# Mutating a minibinder against a glyoxalase-family protein

The target was a glyoxalase/fosfomycin resistance/dioxygenase domain-containing protein.

Target sequence: MSHNPVVHFEMGYHDRERMKKFYESALGWNMQQMGPEMGNYVVAHTAETDDKGMVKTPGTINGGFYQKSDDPTSHAPSVVIAVSDIKNVMEAVEANGGKILGAMNEKGETGMDPVMIPGVGLWISFQDTEGNRVSLLQPNNGM

Starting binder: SFVEGKKYETLEDLAEILREVLERAKNLEEFKEAVRNIVENSNEPYFLAGMFVMYALRKVLKEMGISEERAEELLEAANQVLGEAMWEYYFDQ

Modelled complex:
Amino acid sequence: MSHNPVVHFEMGYHDRERMKKFYESALGWNMQQMGPEMGNYVVAHTAETDDKGMVKTPGTINGGFYQKSDDPTSHAPSVVIAVSDIKNVMEAVEANGGKILGAMNEKGETGMDPVMIPGVGLWISFQDTEGNRVSLLQPNNGM
Amino acid sequence: SFVEGKKYETLEDLAEILREVLERAKNLEEFKEAVRNIVENSNEPYFLAGMFVMYALRKVLKEMGISEERAEELLEAANQVLGEAMWEYYFDQ
């Protein structure tokens, strides 16, 4: 496969309960609150799934909401793109006019290298030529 | 596998399944197989299931008093299996 698909969306919230009620009431999303150890992340189930958790409609996606920060790049919806070679994509991003924004490690320090999200893979964000924040995620395959 | 067919609905359910895995797995290979079965039986997309498993696993390892060195070994093994499952789902179709 040569595609790098969008696999998840993310948005920020200021008031968690207000955000949950809004999407539940207006769009019928099923919102699942995570605990403080997960940064109070809220999982948004936007698409109907079968008994195995698979979306029933191809092309639909689920997402999540994180606590919004003062960083302006967190103020708009963003996508998470799965990639098979995060370093190669980072190079291509820069070669084509994008800017690597970096990744925050567990100590709150921001660096220009991808960071490992346990159970998921390597993660880093970039800004495209239009100013949009986009995140890259390389699943850990042992390579 | 002794977790085959088991599903979780809450993080508390997941923690209980992981505790049983840690108590019954005879070696690292059985542990890894159990973790893969957990995510493959999950109602969550692999992206989220991986996050949930690692979160619950860290909590259970601490609660059981597993040594730091052994806990790191188990966490690394789980991380590898979860990443492999996600990779297969998105890229090896």

All structures and outcomes were computed, not measured, with each effect inferred by comparing predicted interfaces.

## Mutant 1

Following Phe52Leu and Phe91His, predicted binding to the target was reduced. Binder Phe52 had rested against target Met34 and Val43, and Phe91 against target Ala82, Val83, Ser84 and Pro139. The mutant could not be placed reliably, leaving its contacts unknown, though smaller or more polar side chains may suit these largely nonpolar patches less well. The starting design remained the running best.

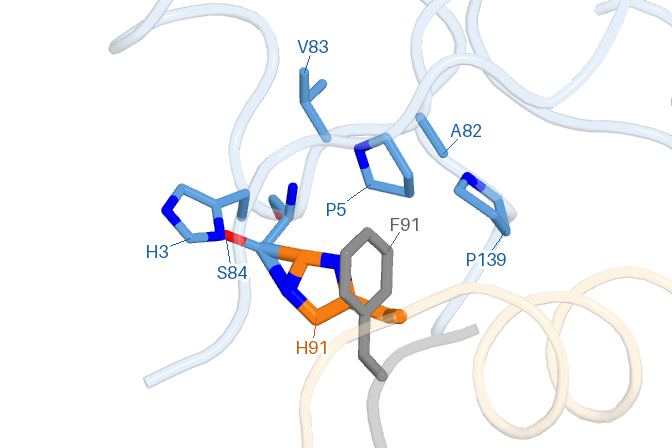
Phe91His near target Ala82, Val83, Ser84 and Pro139, with the old side chain gray, the new one orange and target residues blue. Throughout, dashed lines are the polar contacts of just the one model drawn; a bond that most other predictions lack is treated as absent in the text.

## Mutant 2

The Pro45Asp, Tyr46Leu variant was predicted to engage the target far more strongly than the running best did. In the binder loop before helix 3, proline had only grazed target Gly53 and Asn62, whereas aspartate, a good acceptor, hydrogen-bonded to Asn62. Leu46 brushed target Gly53, where tyrosine had made no lasting contact.

Binder Phe47 also reached target Trp123, Phe52 reached target His45, and Leu48 traded target His8 for Asn62. The pair may have reseated the helix, and both mutations were carried forward.

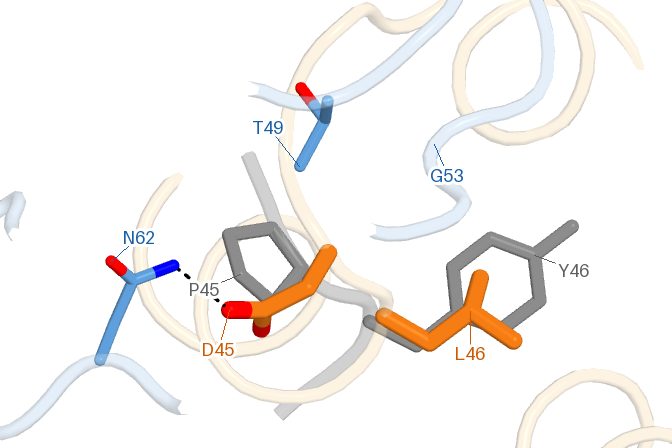
Pro45Asp and Tyr46Leu beside target Thr49, Gly53 and Asn62.

## Mutant 3

With Met86Leu, the modelled complex seemed more tightly bound. Both side chains, in binder helix 4, lay against target Val120 and Pro139, but the less flexible leucine perhaps fitted them more snugly.

Elsewhere, binder Glu44 met target His45, and the backbones of binder Leu46 and Asn79 hydrogen-bonded to target Gly53 and Asn140, respectively. Binder Leu11 lost target Met34, and binder Met54 lost target Gly119. Leu86 joined the running best.

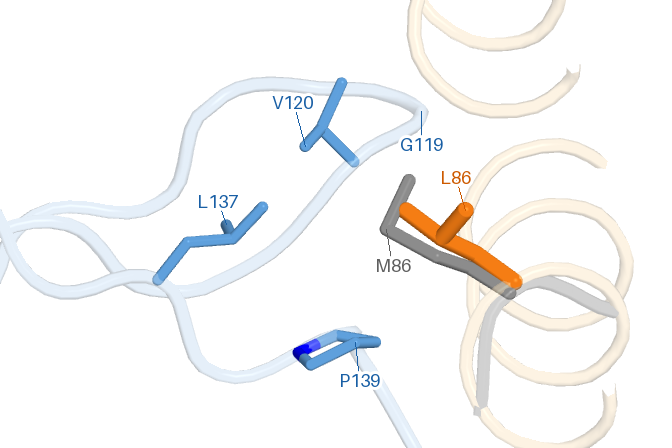
Met86Leu beside target Val120 and Pro139.

## Mutant 4

Following Tyr90Ile, computed binding was essentially unaltered. Isoleucine kept this helix 4 position against target Val7 and Ala82 while exchanging Pro139 for Pro5. A nonpolar side chain apparently sufficed here without a ring or hydroxyl. The running best kept tyrosine.

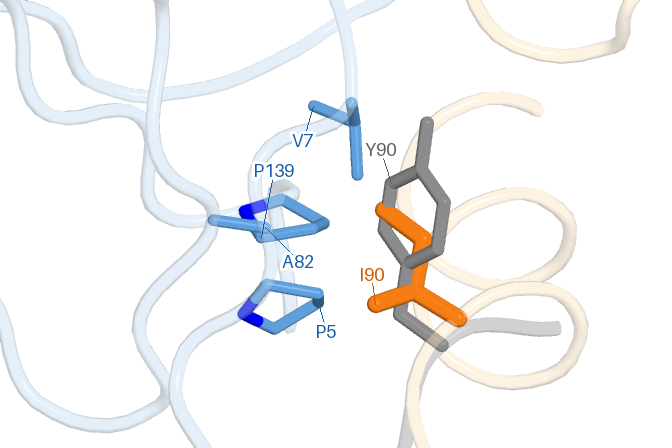
Tyr90Ile among target Pro5, Val7, Ala82 and Pro139.

## Mutant 5

The Asn41Tyr variant was expected to engage the target about as strongly as the running best did. Both residues, in binder helix 2, only skimmed target Asp51, so the ring probably found little to grip. The mutation was not kept.

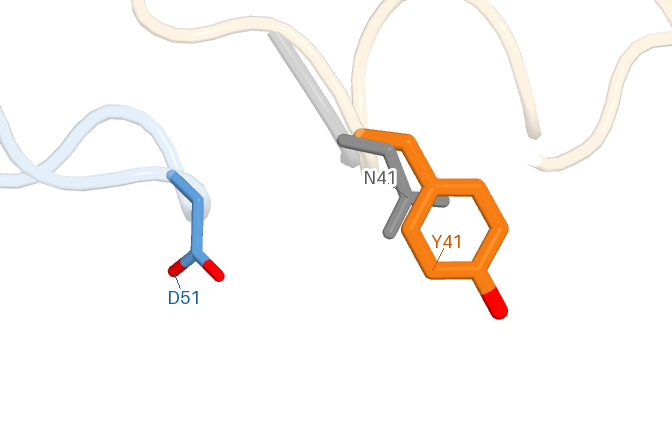
Asn41Tyr near target Asp51.

## Mutant 6

With Asn43Leu, Phe52Tyr and Trp87Phe, the predicted complex seemed about as tightly bound. Binder residue 43 still hydrogen-bonded to target Thr49 through its backbone, and Phe87 retained tryptophan's contacts with target Ser84, Pro139 and Asn141.

Binder Tyr52 kept target Gln32, Met34 and Val43 and added a hydrogen bond to His45. However, binder Glu44 lost its packing against that histidine, and Leu46 its backbone bond to target Gly53. Gains and losses may have cancelled, and the running best stood.

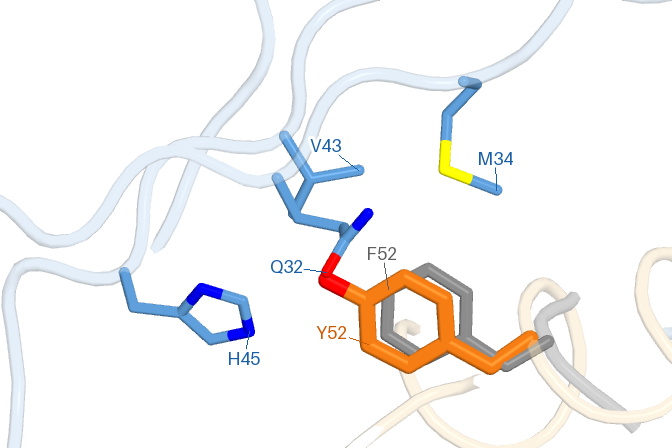
Phe52Tyr among target Gln32, Met34, Val43 and His45.

## Mutant 7

Following Leu11Arg, Tyr55Phe and Leu86Ala, predicted binding was greatly reduced. Binder Phe55 stayed against target Glu37 and Met38 but lost Met34, while the short Ala86 touched target Pro139 but no longer Val120.

Arg11, replacing a peripheral leucine in helix 1, contacted target Met34 and hydrogen-bonded to the target's Gln33 backbone, and binder Glu84 met target Gly142. The lost nonpolar packing plausibly outweighed these additions, though no mutation could be singled out. All were discarded.

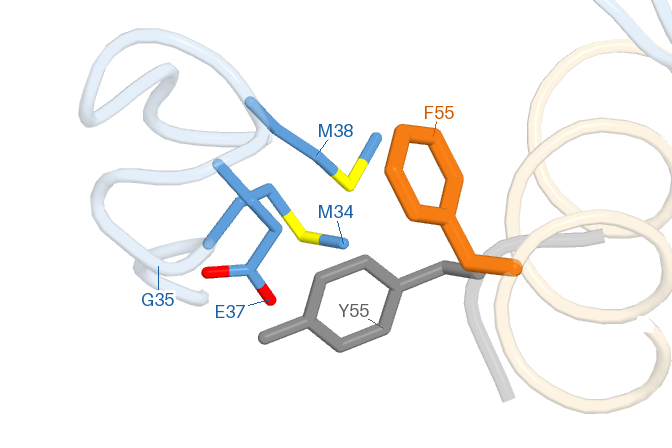
Tyr55Phe beside target Met34, Glu37 and Met38.

## Mutant 8

The Glu44Asp, Gly50Ile variant was predicted to engage the target much less strongly than the running best did. Binder Glu44 had lain against target His45 and hydrogen-bonded to it, whereas aspartate, one carbon shorter, made only glancing contact.

In helix 3, Ile50 pressed against target Gly119 and Val120, where glycine had scarcely touched the target, and binder Met54 and Gly83 gained contact with Gly119. The lost hydrogen bond, crowding by isoleucine, or both could have been responsible. Neither mutation was kept.

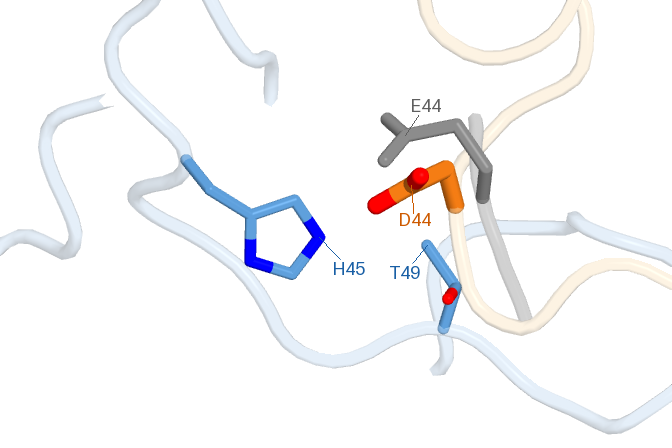
Glu44Asp near target His45 and Thr49.

## Mutant 9

With Trp87Tyr, the modelled complex seemed just about as tightly bound. Tyrosine covered the same target residues, Ser84, Pro139 and Asn141. Together with the earlier phenylalanine, this suggested that a single aromatic ring was enough at this helix 4 position. The running best retained tryptophan.

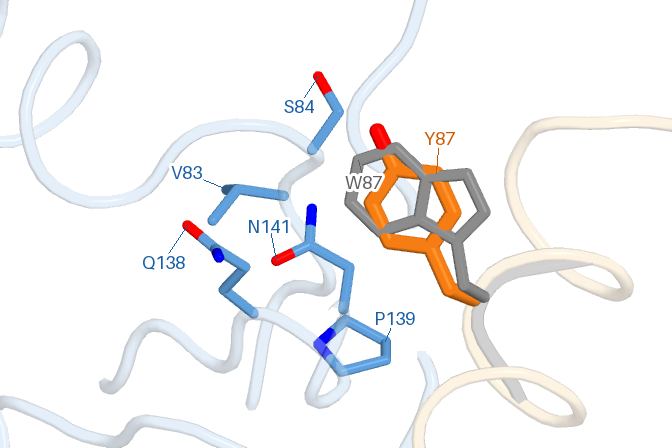
Trp87Tyr beside target Ser84, Pro139 and Asn141.

## Mutant 10

Following Asn41Thr, expected binding was about the same. Like asparagine and tyrosine, threonine merely brushed target Asp51, suggesting that this binder position contributed little. Asparagine stayed.

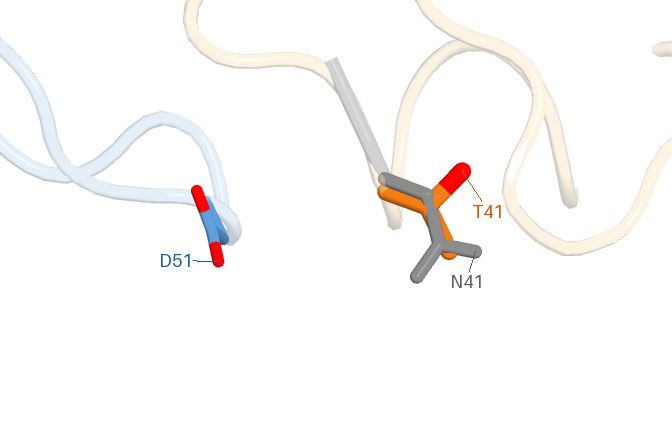
Asn41Thr near target Asp51.

## Mutant 11

The Asn43Asp, Leu86Ile, Tyr90Pro variant was predicted to engage the target far less strongly than the running best did. No reliable binding arrangement emerged, so the fate of the old contacts was unknown: binder Asn43 with target Thr49, Leu86 with target Val120 and Pro139, and Tyr90 with target Val7, Ala82 and Pro139.

Proline lacks the amide hydrogen a helix relies on and may have distorted helix 4, which could explain why isoleucine had been tolerated at position 90. The other mutations may also have contributed, and all were dropped.

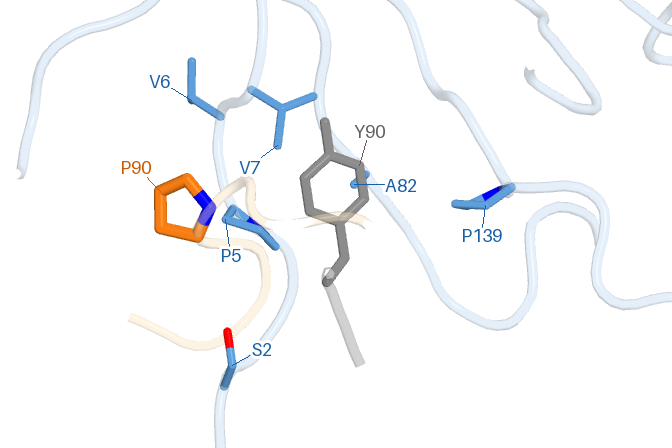
Tyr90Pro, laid onto the earlier design's pose, near target Pro5, Val7, Ala82 and Pro139.

## Mutant 12

With Glu44Asp, Asp45Asn and Leu46Val, the computed complex seemed more loosely bound. These binder residues lost their hydrogen bonds to target His45, Asn62 and Gly53, respectively, leaving only light contacts. A new bond from binder Tyr89 to the target's Gly53 backbone apparently did not compensate.

Both mutants containing Asp44 had fared worse, consistent with a need for glutamate's reach, although neither tested it alone. The running best was unchanged.

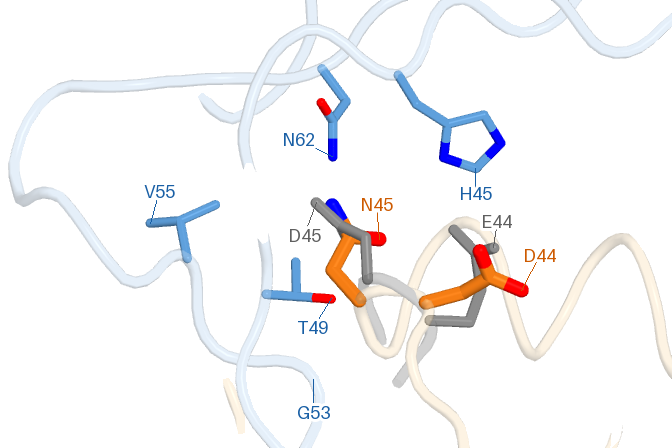
Glu44Asp and Asp45Asn near target His45, Thr49, Gly53 and Asn62.

## Mutant 13

Following Lys7Met, Asn79Arg and Leu82Ile, predicted binding was sharply reduced. Binder Asn79 had hydrogen-bonded to the target's Gly119 backbone and, through its own backbone, to target Asn140. The long arginine made neither bond and lay against target Met116.

Binder Ile82 preserved leucine's contact with target Gly119, the formerly marginal binder residue 7 now met target Gln32, and binder Glu84 reached target Gly142. The lost hydrogen bonds were a plausible but unisolated cause. None of the mutations was kept.

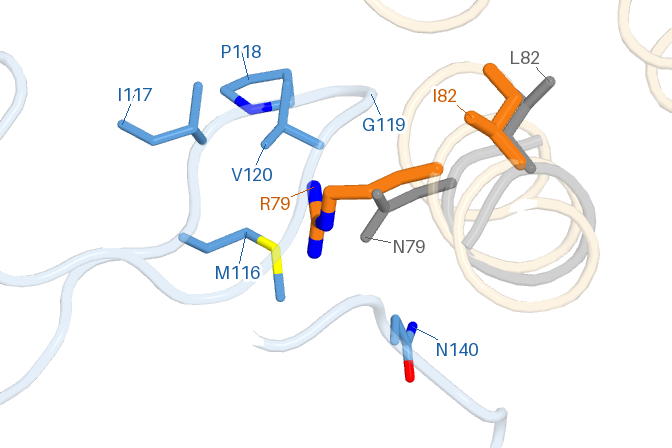
Asn79Arg and Leu82Ile beside target Met116, Gly119 and Asn140.

## Mutant 14

The Asn79Thr variant was expected to engage the target less strongly than the running best did. Threonine kept the hydrogen bond to target Gly119 and nestled against it and Pro118, while binder Met54 regained Gly119. The bond to target Asn140 disappeared, as it had with arginine, suggesting that asparagine best positioned helix 4 between these target loops. Asn79 stayed.

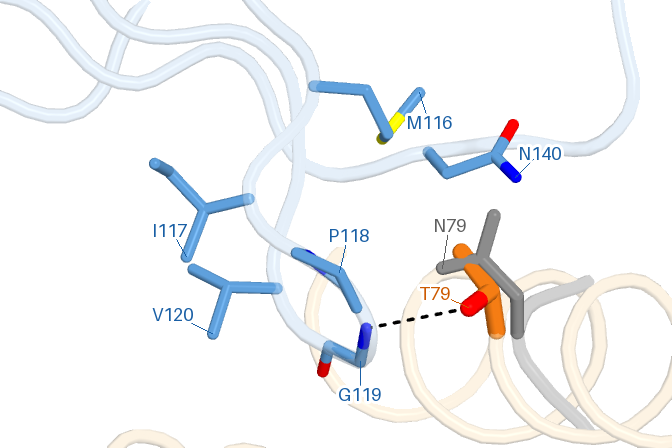
Asn79Thr beside target Pro118, Gly119 and Asn140.

## Mutant 15

With Phe47Trp, Leu48Ile and Glu84Gln, the predicted complex seemed more tightly bound. In binder helix 3, Trp47 kept target His8, Val120 and Leu137, gave up Trp123, and reached Val7 and Val80. Binder Ile48 kept target Val43 but released Asn62, against which binder Asp45 now settled. Binder Phe52 lost target Val43, and Gln84 preserved the backbone hydrogen bond to target Asn140.

The larger ring may have filled a mostly hydrophobic site more completely, but its effect was not separated from the others. All three mutations entered the running best.

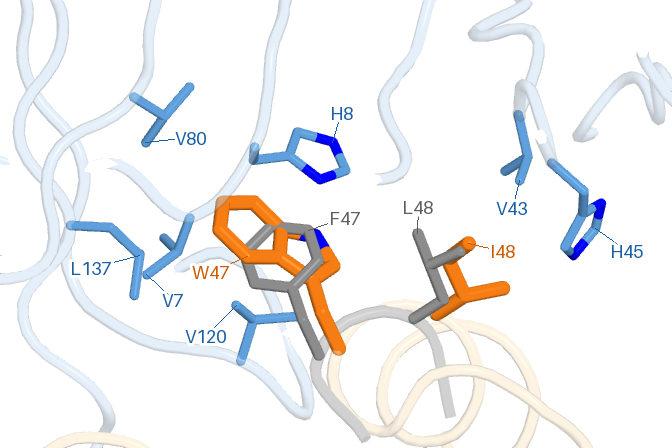
Phe47Trp and Leu48Ile among target Val7, His8, Val43, Val80, Val120 and Leu137.

## Mutant 16

Following Ser42Gly, Leu82Val and Phe91Leu, modelled binding was reduced. Binder residue 42 lost its backbone hydrogen bond to target Asp51, perhaps because glycine loosened the loop. Binder Val82 and Leu91 kept their predecessors' partners, though these smaller side chains may have covered them less fully. Binder Tyr90 lost target Pro139, while Gln80 gained target Gly142. The mutations were set aside, their individual effects unresolved.

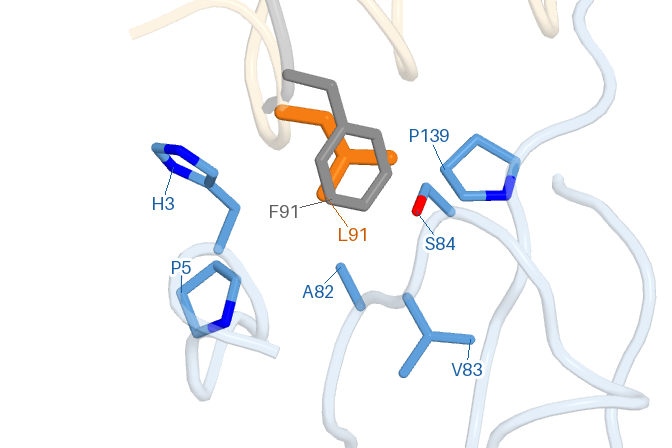
Phe91Leu beside target Ala82, Val83, Ser84 and Pro139.

## The resulting design

Mutant 15 was the best overall, carrying Pro45Asp, Tyr46Leu, Phe47Trp, Leu48Ile, Glu84Gln and Met86Leu. Its interface was modelled confidently, and its predicted binding was far better than the starting design's.

Final binder: SFVEGKKYETLEDLAEILREVLERAKNLEEFKEAVRNIVENSNEDLWIAGMFVMYALRKVLKEMGISEERAEELLEAANQVLGQALWEYYFDQ

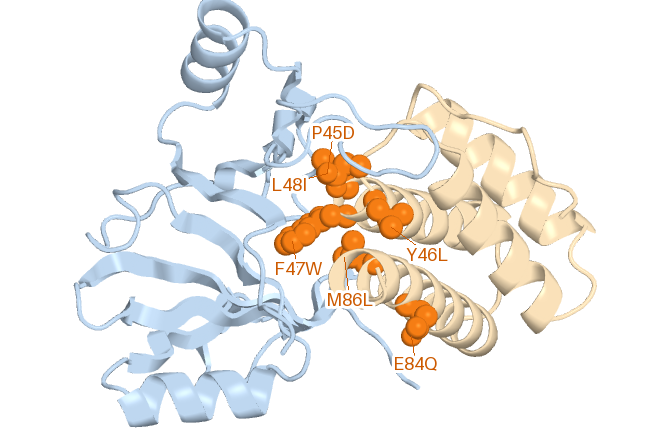
The final complex, with the target pale blue, the binder pale orange and side chains differing from the start as orange spheres.

## What this target wants from a binder

The predictions favored hydrogen bonds along binder residues 42–46: Glu44 to target His45, Asp45 to target Asn62, and backbone bonds from Ser42, Asn43 and Leu46 to target Asp51, Thr49 and Gly53.

In helix 3, they favored a large aromatic at 47 against target Val7, His8, Val80, Val120 and Leu137, with aliphatic residue 48 against target Val43. Aromatics at 52 and 55 covered the target surface around Met34, with Tyr55 also hydrogen-bonding to target Glu37.

In helix 4, they favored Asn79 linking target Gly119 and Asn140, Leu86 against target Val120 and Pro139, and bulky side chains at 87, 90 and 91 around target Ala82, Ser84 and Pro139. Binder position 41 was permissive, 87 accepted other aromatics, and 90 accepted isoleucine.

The predictions disfavored threonine at binder position 79. Less certainly, because these mutations came in groups, they argued against arginine there, glycine at 42, a shorter acid at 44, bulk at 50, alanine or isoleucine at 86, proline at 90, and replacing Phe91.